Target, ribonuclease P protein component from Mesonia: MKKTLGKDQRLKSKTAIKALFENGETQKKFPLRMVYKPAFKKDQEAPKIMVSVPKRNFKLAVDRNRIKRQIREAYRLQKDQVKLHKNYNILFIFLGNRKQTSTTISKAMQQLLIEFNKKV

Starting nanobody binder, numbered sequentially along the chain: QVQLVESGGGLVQTGDSLRLSCAASGRGVSRLFMGWFRQAPGKERELVAAITPDDEDKYYADFAKGRFTISRDNAKNMLYLRMSSLKPEDTAVYYCAANPLNAIHSPGKLKIYWGQGTQVTVSS

Structure prediction before any mutation:
């Protein structure tokens, strides 16, 4: 099982930003929000993801980047444990106003991916 | 509830500059993921520019790169689009749009707020 998150699985910022203004689906499991929309291109081998940590909750870039890494790591380790539909673009947004443990983020990620798989 | 009111549109000549403004009011306006869309007659609405809540990312459509600048003044709850080197092809109704991402316990579809739009007409 491949547990990497290569650039073919990273969502380009243009596509992630557009997903916020389309009729996409959203689910929440604190401290994460998941926004997803069917991908237009049919050449995807896996879902493409982007991670956002709102600056208004964390003024220091180092803190935002640490949280982004925690979210990406949780996704990287769990994406192949569930059968994810390949033709989706996914945006994860951090909702917390304070740092969270990797365990807390991983639990939220697990619940989001399971629920995503049920709906798609 | 978020309300968006655009202003600054008008009739200008090719090569002119124009600044559009969007006043945001309501609960949570400082946390908005915001953007500008445009719709020309007979065309679908298209994203022009957007700014993420963390201010780390700005998006510009290919036709806007190098000519348009999106900016935000959080103290005044204002979103701006500065347009320069305007072309007749830029003629459209321009819309302010926002997504208040802080609804912690609201699963479902995204809620997008739209302004009424402001007309920009660029003559030859």
């Amino acid at each position: 099982m491949k547990k990497t998150l290569g650039k073919d699985q990273r969502l380009k910022s243009k596509t992630a930003i557009k997903a916020l203004f389309e009729n996409g689906e959203t689910q929440k499991k604190f401290p994460l929000r998941m926004v997803y929309k069917p991908a237009f291109k049919k050449d995807q081998e896996a879902p493409k993801i982007m991670v956002s940590v709102p600056k208004r909750n964390f003024k220091l870039a180092v803190d935002r980047n640490r949280i982004k890494r925690q979210i990406r790591e949780a996704y990287r380790l769990q994406k192949d444990q569930v059968k994810l539909h390949k033709n989706y673009n996914i945006l994860f947004i951090f909702l917390g106003n304070r740092k969270q443990t990797s365990t807390t983020i991983s639990k939220a990620m697990q619940q989001l991916l399971i629920e995503f798989n049920k709906k798609v | 509830q978020v309300q968006l009111v655009e202003s600054g549109g008008g009739l200008v000549q090719t090569g002119d500059s124009l600044r559009l403004s969007c006043a945001a009011s309501g609960r949570g306006v400082s946390r908005l993921f915001m953007g500008w869309f445009r719709q020309a007659p007979g065309k679908e609405r298209e994203l022009v520019a957007a700014i993420t809540p963390d201010d780390e990312d700005k998006y510009y459509a290919d036709f806007a790169k190098g000519r348009f600048t999106i900016s935000r003044d959080n103290a005044k709850n204002m979103l701006y689009l500065r347009m320069s080197s305007l072309k007749p092809e830029d003629t459209a109704v321009y819309y302010c749009a926002a997504n208040p991402l802080n609804a912690i316990h609201s699963p479902g579809k995204l809620k997008i707020y739209w302004g009424q739009g402001t007309q920009v007409t660029v003559s030859s």

All structures and effects described here were computed, with each model assessed at its binding interface, and none was measured.

The first design swapped binder phenylalanine 33 to isoleucine in CDR1 and alanine 103 to glycine in CDR3, and was predicted to impair binding. Phe33 had rested against target Ile17 and Leu20, while the Ala103 backbone hydrogen-bonded to target Arg33. The variant could not be placed reliably on the target, and neither swap could be blamed alone. The starting sequence remained the working design.

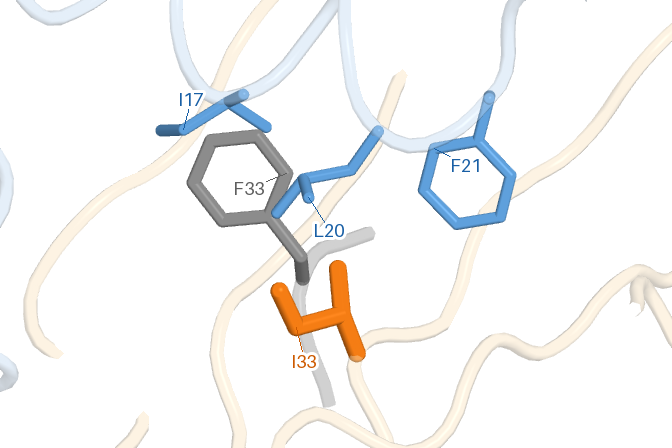
Binder phenylalanine 33 to isoleucine, with the old side chain in gray, the new one in orange, and target Ile17, Leu20 and Phe21 in blue. Only one of the repeated predictions is pictured each time, with dashes for its possible hydrogen bonds; only those that persist from model to model count as bonds in the text.

Swapping arginine 31 to lysine in CDR1 and lysine 109 to serine in CDR3 was computed to be unfavorable. Binder Arg31 had only grazed target Arg56, whereas Lys109 had lain against target Glu25 in a salt bridge. Serine cannot supply that charge, a plausible cost, although the new binding geometry was uncertain.

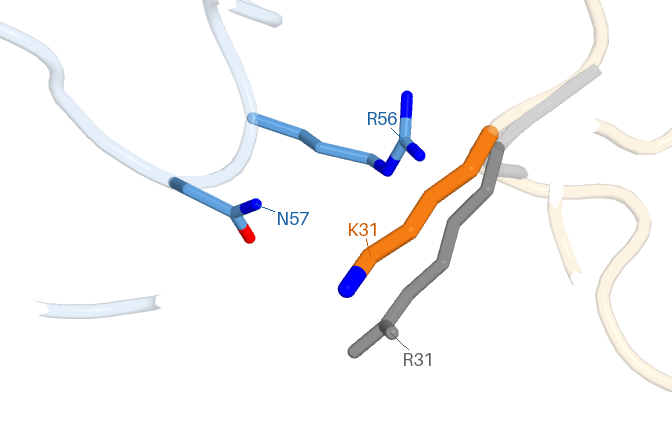
Binder arginine 31 to lysine, overlaid on the earlier pose near target Arg56 and Asn57.

With asparagine 99 to tryptophan in CDR3, the modelled interaction got weaker. Asn99 had made slight contact with Leu20 and Phe21 on a target helix. Such hydrophobic neighbors might seem to suit an indole ring, but there may have been too little room for one. No dependable pose emerged to confirm this.

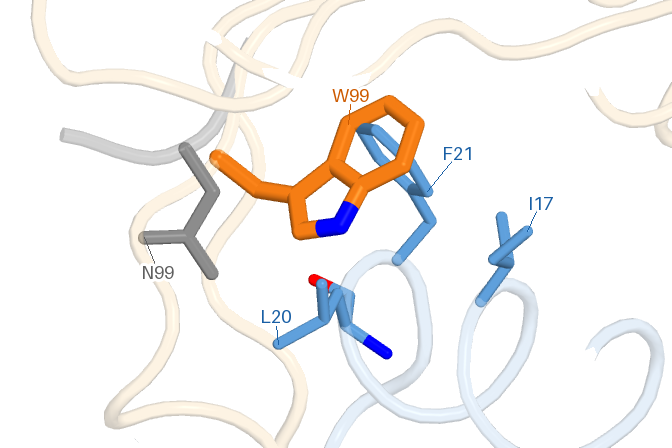
Binder asparagine 99 to tryptophan, overlaid on the earlier pose near target Ile17, Leu20 and Phe21.

On its own, binder lysine 109 to serine was expected to hurt binding. This swap was therefore enough to do harm without any change at position 31. The serine's contacts could not be established, but a short, neutral side chain presumably gave up both the packing and the salt bridge with target Glu25.

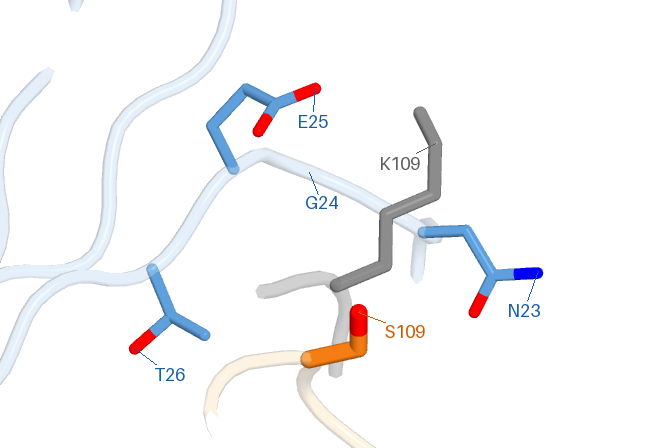
Binder lysine 109 to serine beside target Asn23, Gly24, Glu25 and Thr26.

Alanine 50 to leucine in CDR2, together with isoleucine 104 to valine in CDR3, was predicted to improve binding. Ala50 had hardly reached target Ile17 and Phe21, and the longer leucine packed against both, probably filling space beside this hydrophobic helix face. Where Ile104 had brushed target Lys28, Val104 hydrogen-bonded to it through the backbone and leaned on target Phe30. Binder Leu101 also shifted from target Ile93 to Val35, and binder Leu110 lost its packing against target Thr26 and Val35. The swaps could not be credited separately, and both entered the working design.

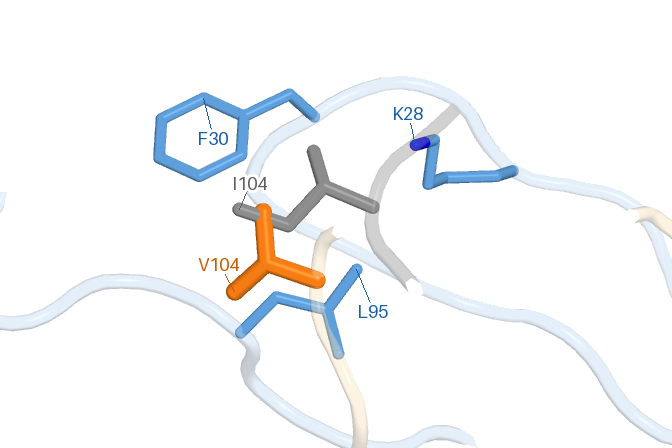
Binder isoleucine 104 to valine with target Lys28, Phe30 and Leu95.

Binder phenylalanine 33 to alanine was computed to be strongly unfavorable. In the working design, the ring lay against target Ile17, Phe21 and Leu91, spanning a helix and a strand. A methyl group would probably leave much of that nonpolar surface uncovered, though the variant's placement was too uncertain to show it.

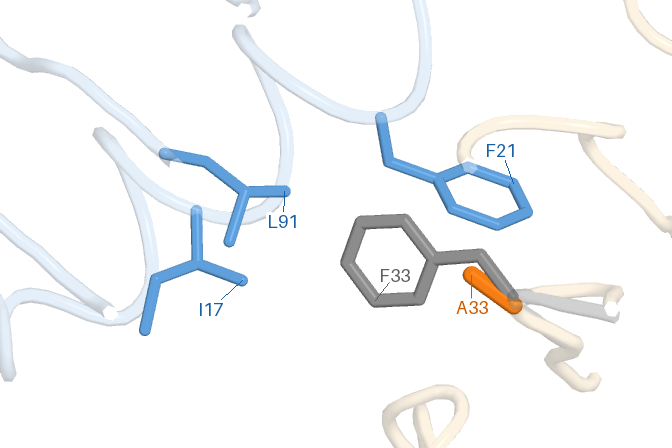
Binder phenylalanine 33 to alanine among target Ile17, Phe21 and Leu91.

The next design swapped threonine 52 to methionine in CDR2 and leucine 101 to isoleucine in CDR3, and the modelled interaction got much stronger. Thr52 had contacted target Met50. Methionine kept that contact and also reached target Leu91, as might be expected of a longer, flexible, nonpolar side chain. Ile101 preserved the backbone hydrogen bond to target Arg33 and packed against Ile93 in place of Val35.

Elsewhere, binder Phe37 gained contact with target Glu22, and hydrogen bonding to target Arg56 passed from binder Ser30 to framework Asn74 and Asn77. Better coverage of the target's hydrophobic strands may explain the gain, but neither swap was tested alone. Both were carried forward.

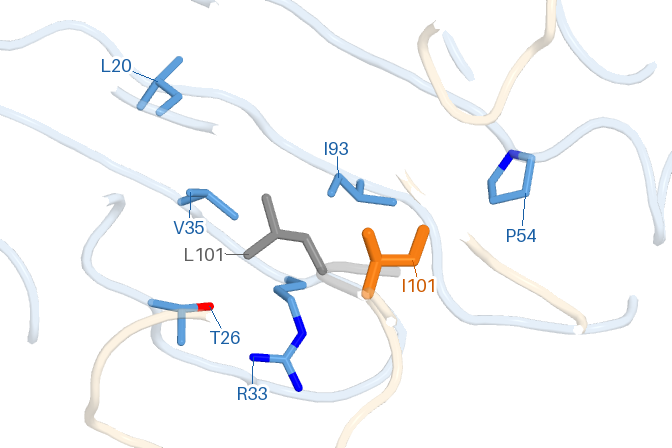
Binder leucine 101 to isoleucine with target residues including Arg33, Val35 and Ile93.

Glycine 35 to tyrosine in CDR1, with asparagine 102 to glutamate in CDR3, was predicted to impair binding severely. Gly35 had been just within reach of target Phe21, and Asn102 of target Arg33 and Leu95. A tyrosine ring may have crowded the space around Phe21, but without a trustworthy pose or separate swaps, the cause stayed open.

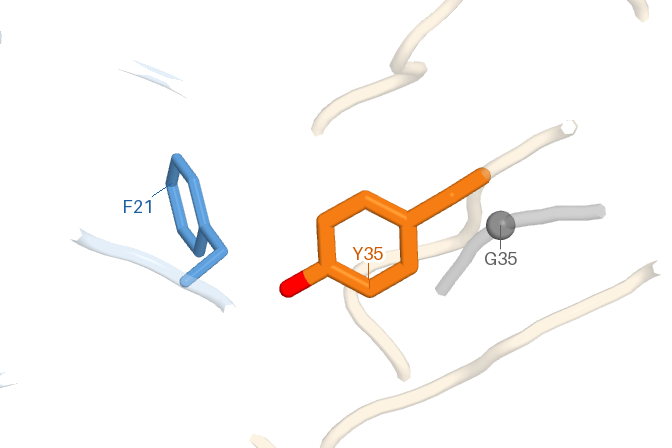
Binder glycine 35 to tyrosine beside target Phe21.

Binder leucine 50 to tryptophan was expected to hurt binding greatly. Leucine had fitted against target Ile17, Lys18 and Phe21, and the tryptophan variant had no clear placement. The site seemed to accommodate more than alanine but less than a broad, rigid indole, and Leu50 stayed.

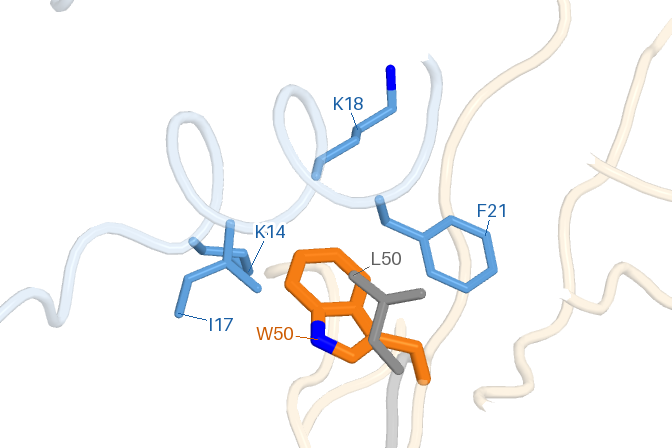
Binder leucine 50 to tryptophan with target Lys14, Ile17, Lys18 and Phe21.

When phenylalanine 33 to isoleucine in CDR1 was paired with serine 106 to lysine in CDR3, the modelled interaction got much weaker. Phe33 had packed against target Phe21, while Ser106 had only skimmed target Thr26. The new contacts could not be resolved. Loss of the aromatic ring fitted the earlier results at position 33, although adding lysine near such a basic target could also have contributed.

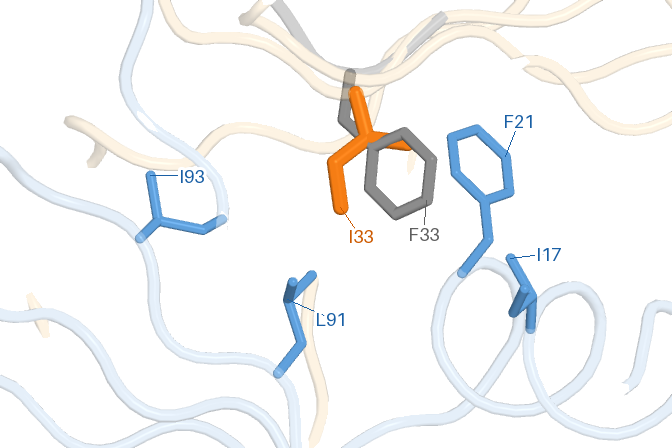
Binder phenylalanine 33 to isoleucine with target Ile17, Phe21, Leu91 and Ile93.

Aspartate 54 to threonine in CDR2, combined with alanine 98 to phenylalanine in CDR3, was computed to be highly unfavorable. Asp54 had formed a salt bridge with target Lys68 and a backbone hydrogen bond to target Ser52, and threonine replaced these with packing against target Val53. Phe98, like the alanine before it, scarcely met target Phe21.

Binder Glu56 also lost its salt bridge to target Lys68, and binder Phe37 and Leu50 lost contact with target Glu22 and Lys18, respectively. New packing of binder Leu32 on target Ile93 and binder Phe33 on target Leu91 did not compensate. Disrupted charge pairing was a likely cause, though a cost from Phe98 could not be excluded.

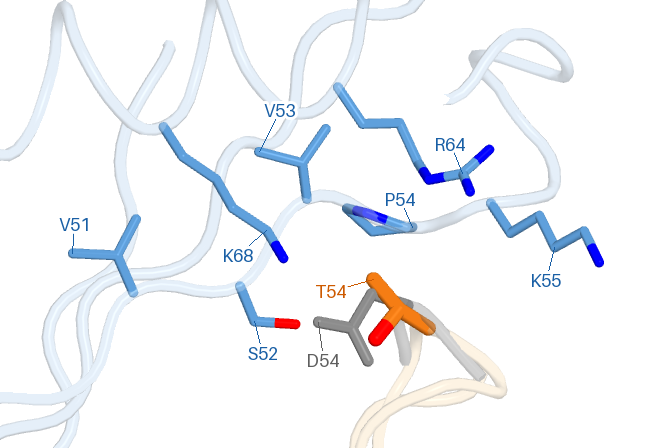
Binder aspartate 54 to threonine with target residues including Ser52, Val53, Arg64 and Lys68.

Aspartate 55 to glycine in CDR2 was predicted to impair binding. Asp55 had rested against target Lys55, whereas glycine made no lasting contact, and binder Asp57 also came away from target Met50. The swap removed a negative charge beside a basic surface and may have loosened the loop as well.

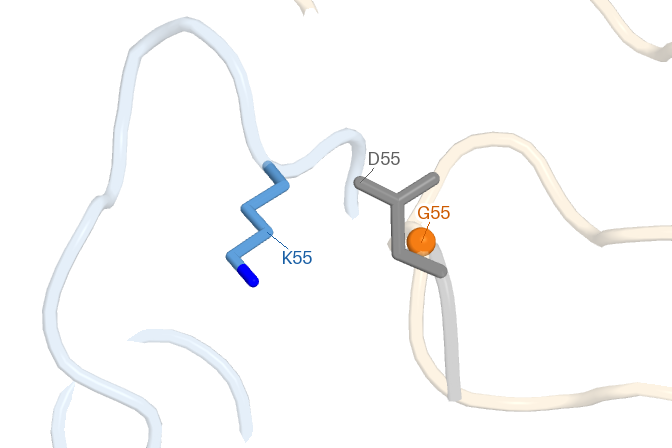
Binder aspartate 55 to glycine beside target Lys55.

Serine 30 to glutamate in CDR1 and isoleucine 101 to serine in CDR3 together left predicted binding about the same. Ser30 had lain against target Arg56, while Glu30 only brushed target Asn57. Ser101 kept the backbone hydrogen bond to target Arg33 but lost the packing on Ile93. Binder Leu32 picked up both of those target residues and binder Phe33 reached target Leu91, perhaps offsetting the losses, which included the contact of binder Leu50 with target Lys18. Neither swap was kept.

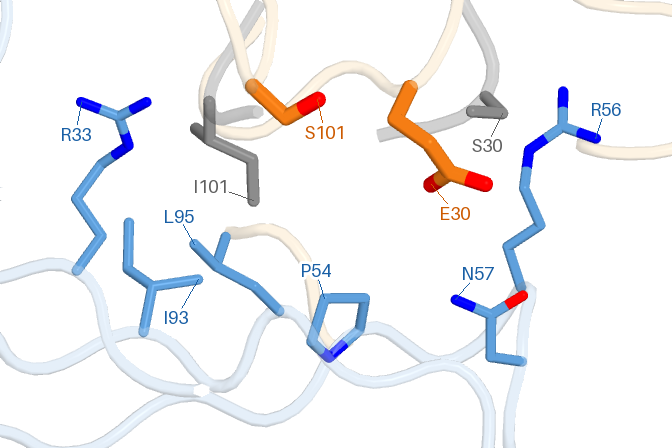
Binder isoleucine 101 to serine and serine 30 to glutamate with target residues including Arg33, Arg56, Asn57 and Ile93.

Binder phenylalanine 33 to serine was expected to hurt binding badly. The ring that had met target Phe21 gave way to a small polar group, and the model could not settle on a binding geometry. As with alanine, the result suggested that this position needed a large hydrophobic surface.

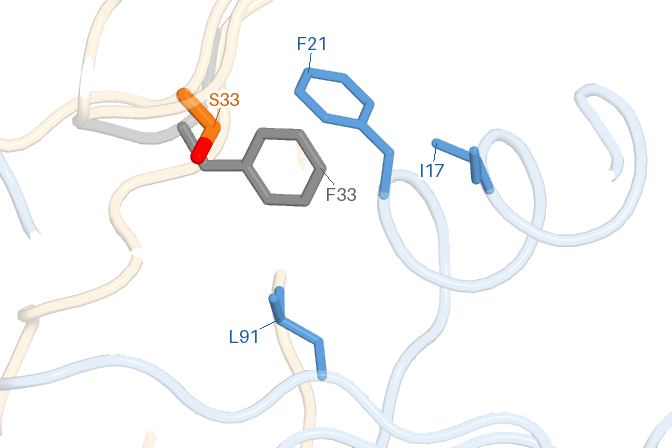
Binder phenylalanine 33 to serine among target Ile17, Phe21 and Leu91.

Arginine 31 to serine in CDR1 was computed to be favorable. Arg31 had packed against target Pro54, while serine made only glancing contact with Pro54 and Asn57, so the contacts did not explain the gain. Removing a positive charge near target Lys55 and Arg56 may have eased repulsion. Ser31 joined the working design.

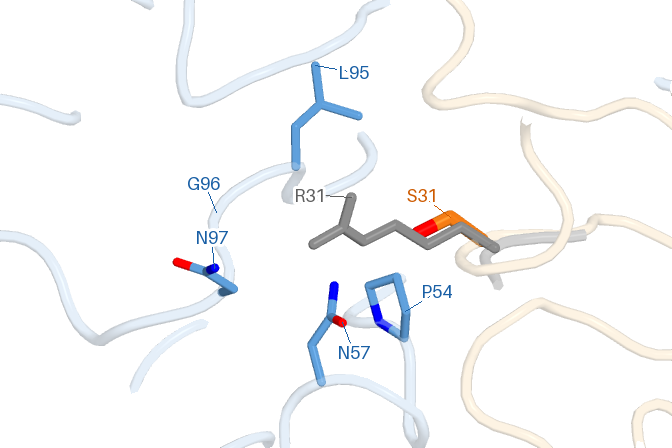
Binder arginine 31 to serine with target residues including Pro54, Asn57 and Leu95.

With valine 104 to tryptophan in CDR3, the modelled interaction was essentially unchanged. Val104 by then only grazed target Lys28. Tryptophan made a backbone hydrogen bond to it and spread over target Lys28, Lys29, Phe30 and Leu95. Binder Ser31 also engaged target Arg56, and binder Asp54 packed against target Lys68. However, binder Asp57 left target Met50, and binder Tyr60 and Asn74 lost their backbone hydrogen bonds to target Lys14 and Arg56, respectively. Gains and losses apparently cancelled, and Val104 stayed.

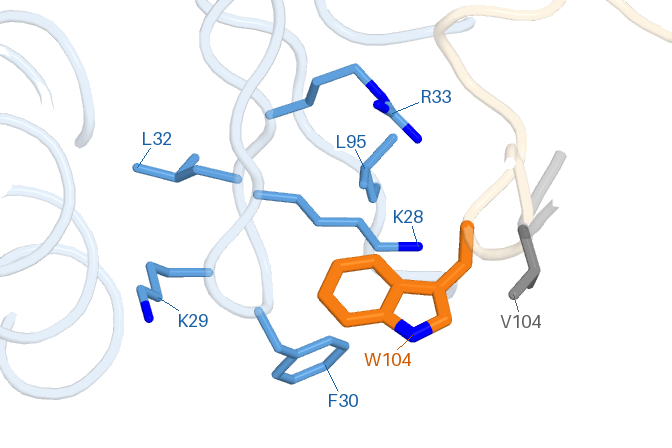
Binder valine 104 to tryptophan, with the old binder overlaid on the new pose near target Lys28, Lys29, Phe30 and Leu95.

Binder leucine 50 to isoleucine was computed to be neutral. Isoleucine covered target Ile17, Lys18 and Phe21 just as leucine had, suggesting that size and hydrophobicity mattered more here than the position of the branch. The working design kept leucine.

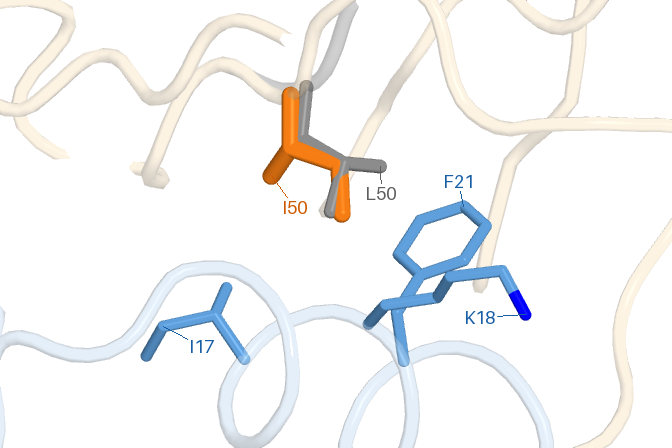
Binder leucine 50 to isoleucine with target Ile17, Lys18 and Phe21.

Valine 29 to methionine in CDR1, with tyrosine 59 to tryptophan in CDR2, was expected neither to help nor to hurt. Met29 lost valine's faint contact with target Arg56. Trp59 retained tyrosine's packing on target Lys14, Ile17 and Met50 and added a hydrogen bond to the target Lys12 backbone. Binder Ile101 reached target Val35, and binder Ser31 engaged target Arg56 as framework Asn74 and Asn77 let go of it. This looked like an even trade, and neither swap was adopted.

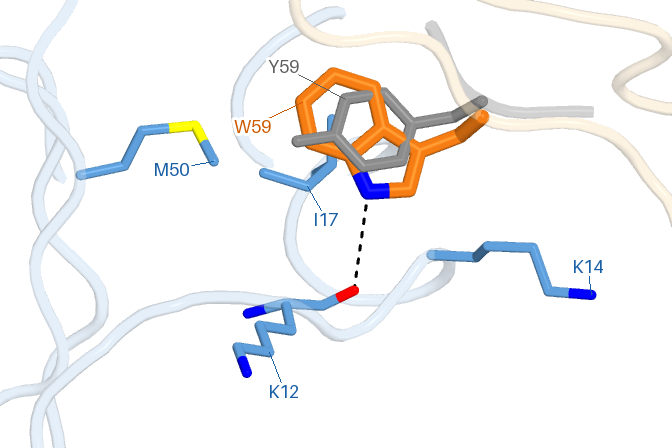
Binder tyrosine 59 to tryptophan with target Lys12, Lys14, Ile17 and Met50.

The best design overall carried arginine 31 to serine, alanine 50 to leucine, threonine 52 to methionine, leucine 101 to isoleucine and isoleucine 104 to valine. It was predicted to bind much better than the starting nanobody.

Final sequence: QVQLVESGGGLVQTGDSLRLSCAASGRGVSSLFMGWFRQAPGKERELVALIMPDDEDKYYADFAKGRFTISRDNAKNMLYLRMSSLKPEDTAVYYCAANPINAVHSPGKLKIYWGQGTQVTVSS

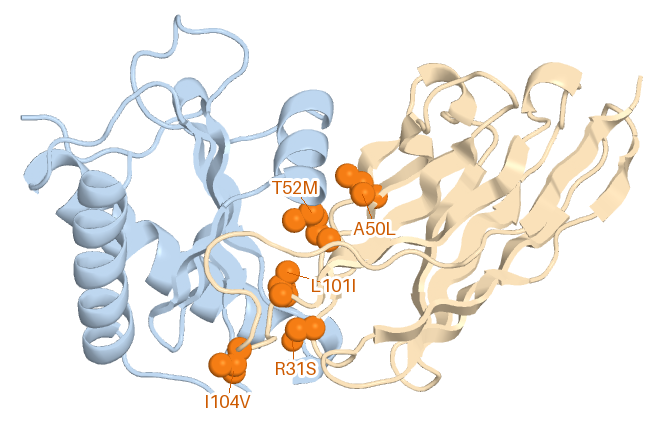
The whole final complex, with the target in pale blue, the binder in pale orange and the side chains that differ from the start as orange spheres.

The predictions favored a binder that covered the target's hydrophobic patch of Ile17, Phe21, Met50 and Leu91 with well-fitted nonpolar side chains. On the binder, that meant phenylalanine at 33, leucine or isoleucine at 50 and an aromatic residue at 59, along with Met52, which arrived with Ile101 in the largest gain. Beside that patch, they favored an acidic CDR2, with Asp54, Asp55 and Glu56 facing the basic cluster of target Lys55, Arg64 and Lys68, and serine over arginine at binder position 31.

CDR3 held target Gly24, Thr26 and Arg33 largely through backbone hydrogen bonds, and its side chains at 101 and 104 tolerated change. Binder Lys109 was preferred to serine early on, although its salt bridge to target Glu25 was absent from the final model. The predictions argued against shrinking binder Phe33, stripping acidic side chains from CDR2 or placing tryptophan at 50 or 99. Bulky rings at 35 and 98 were also suspect, though tested only alongside other swaps. Extra contacts from a larger residue brought no predicted benefit when others were lost elsewhere.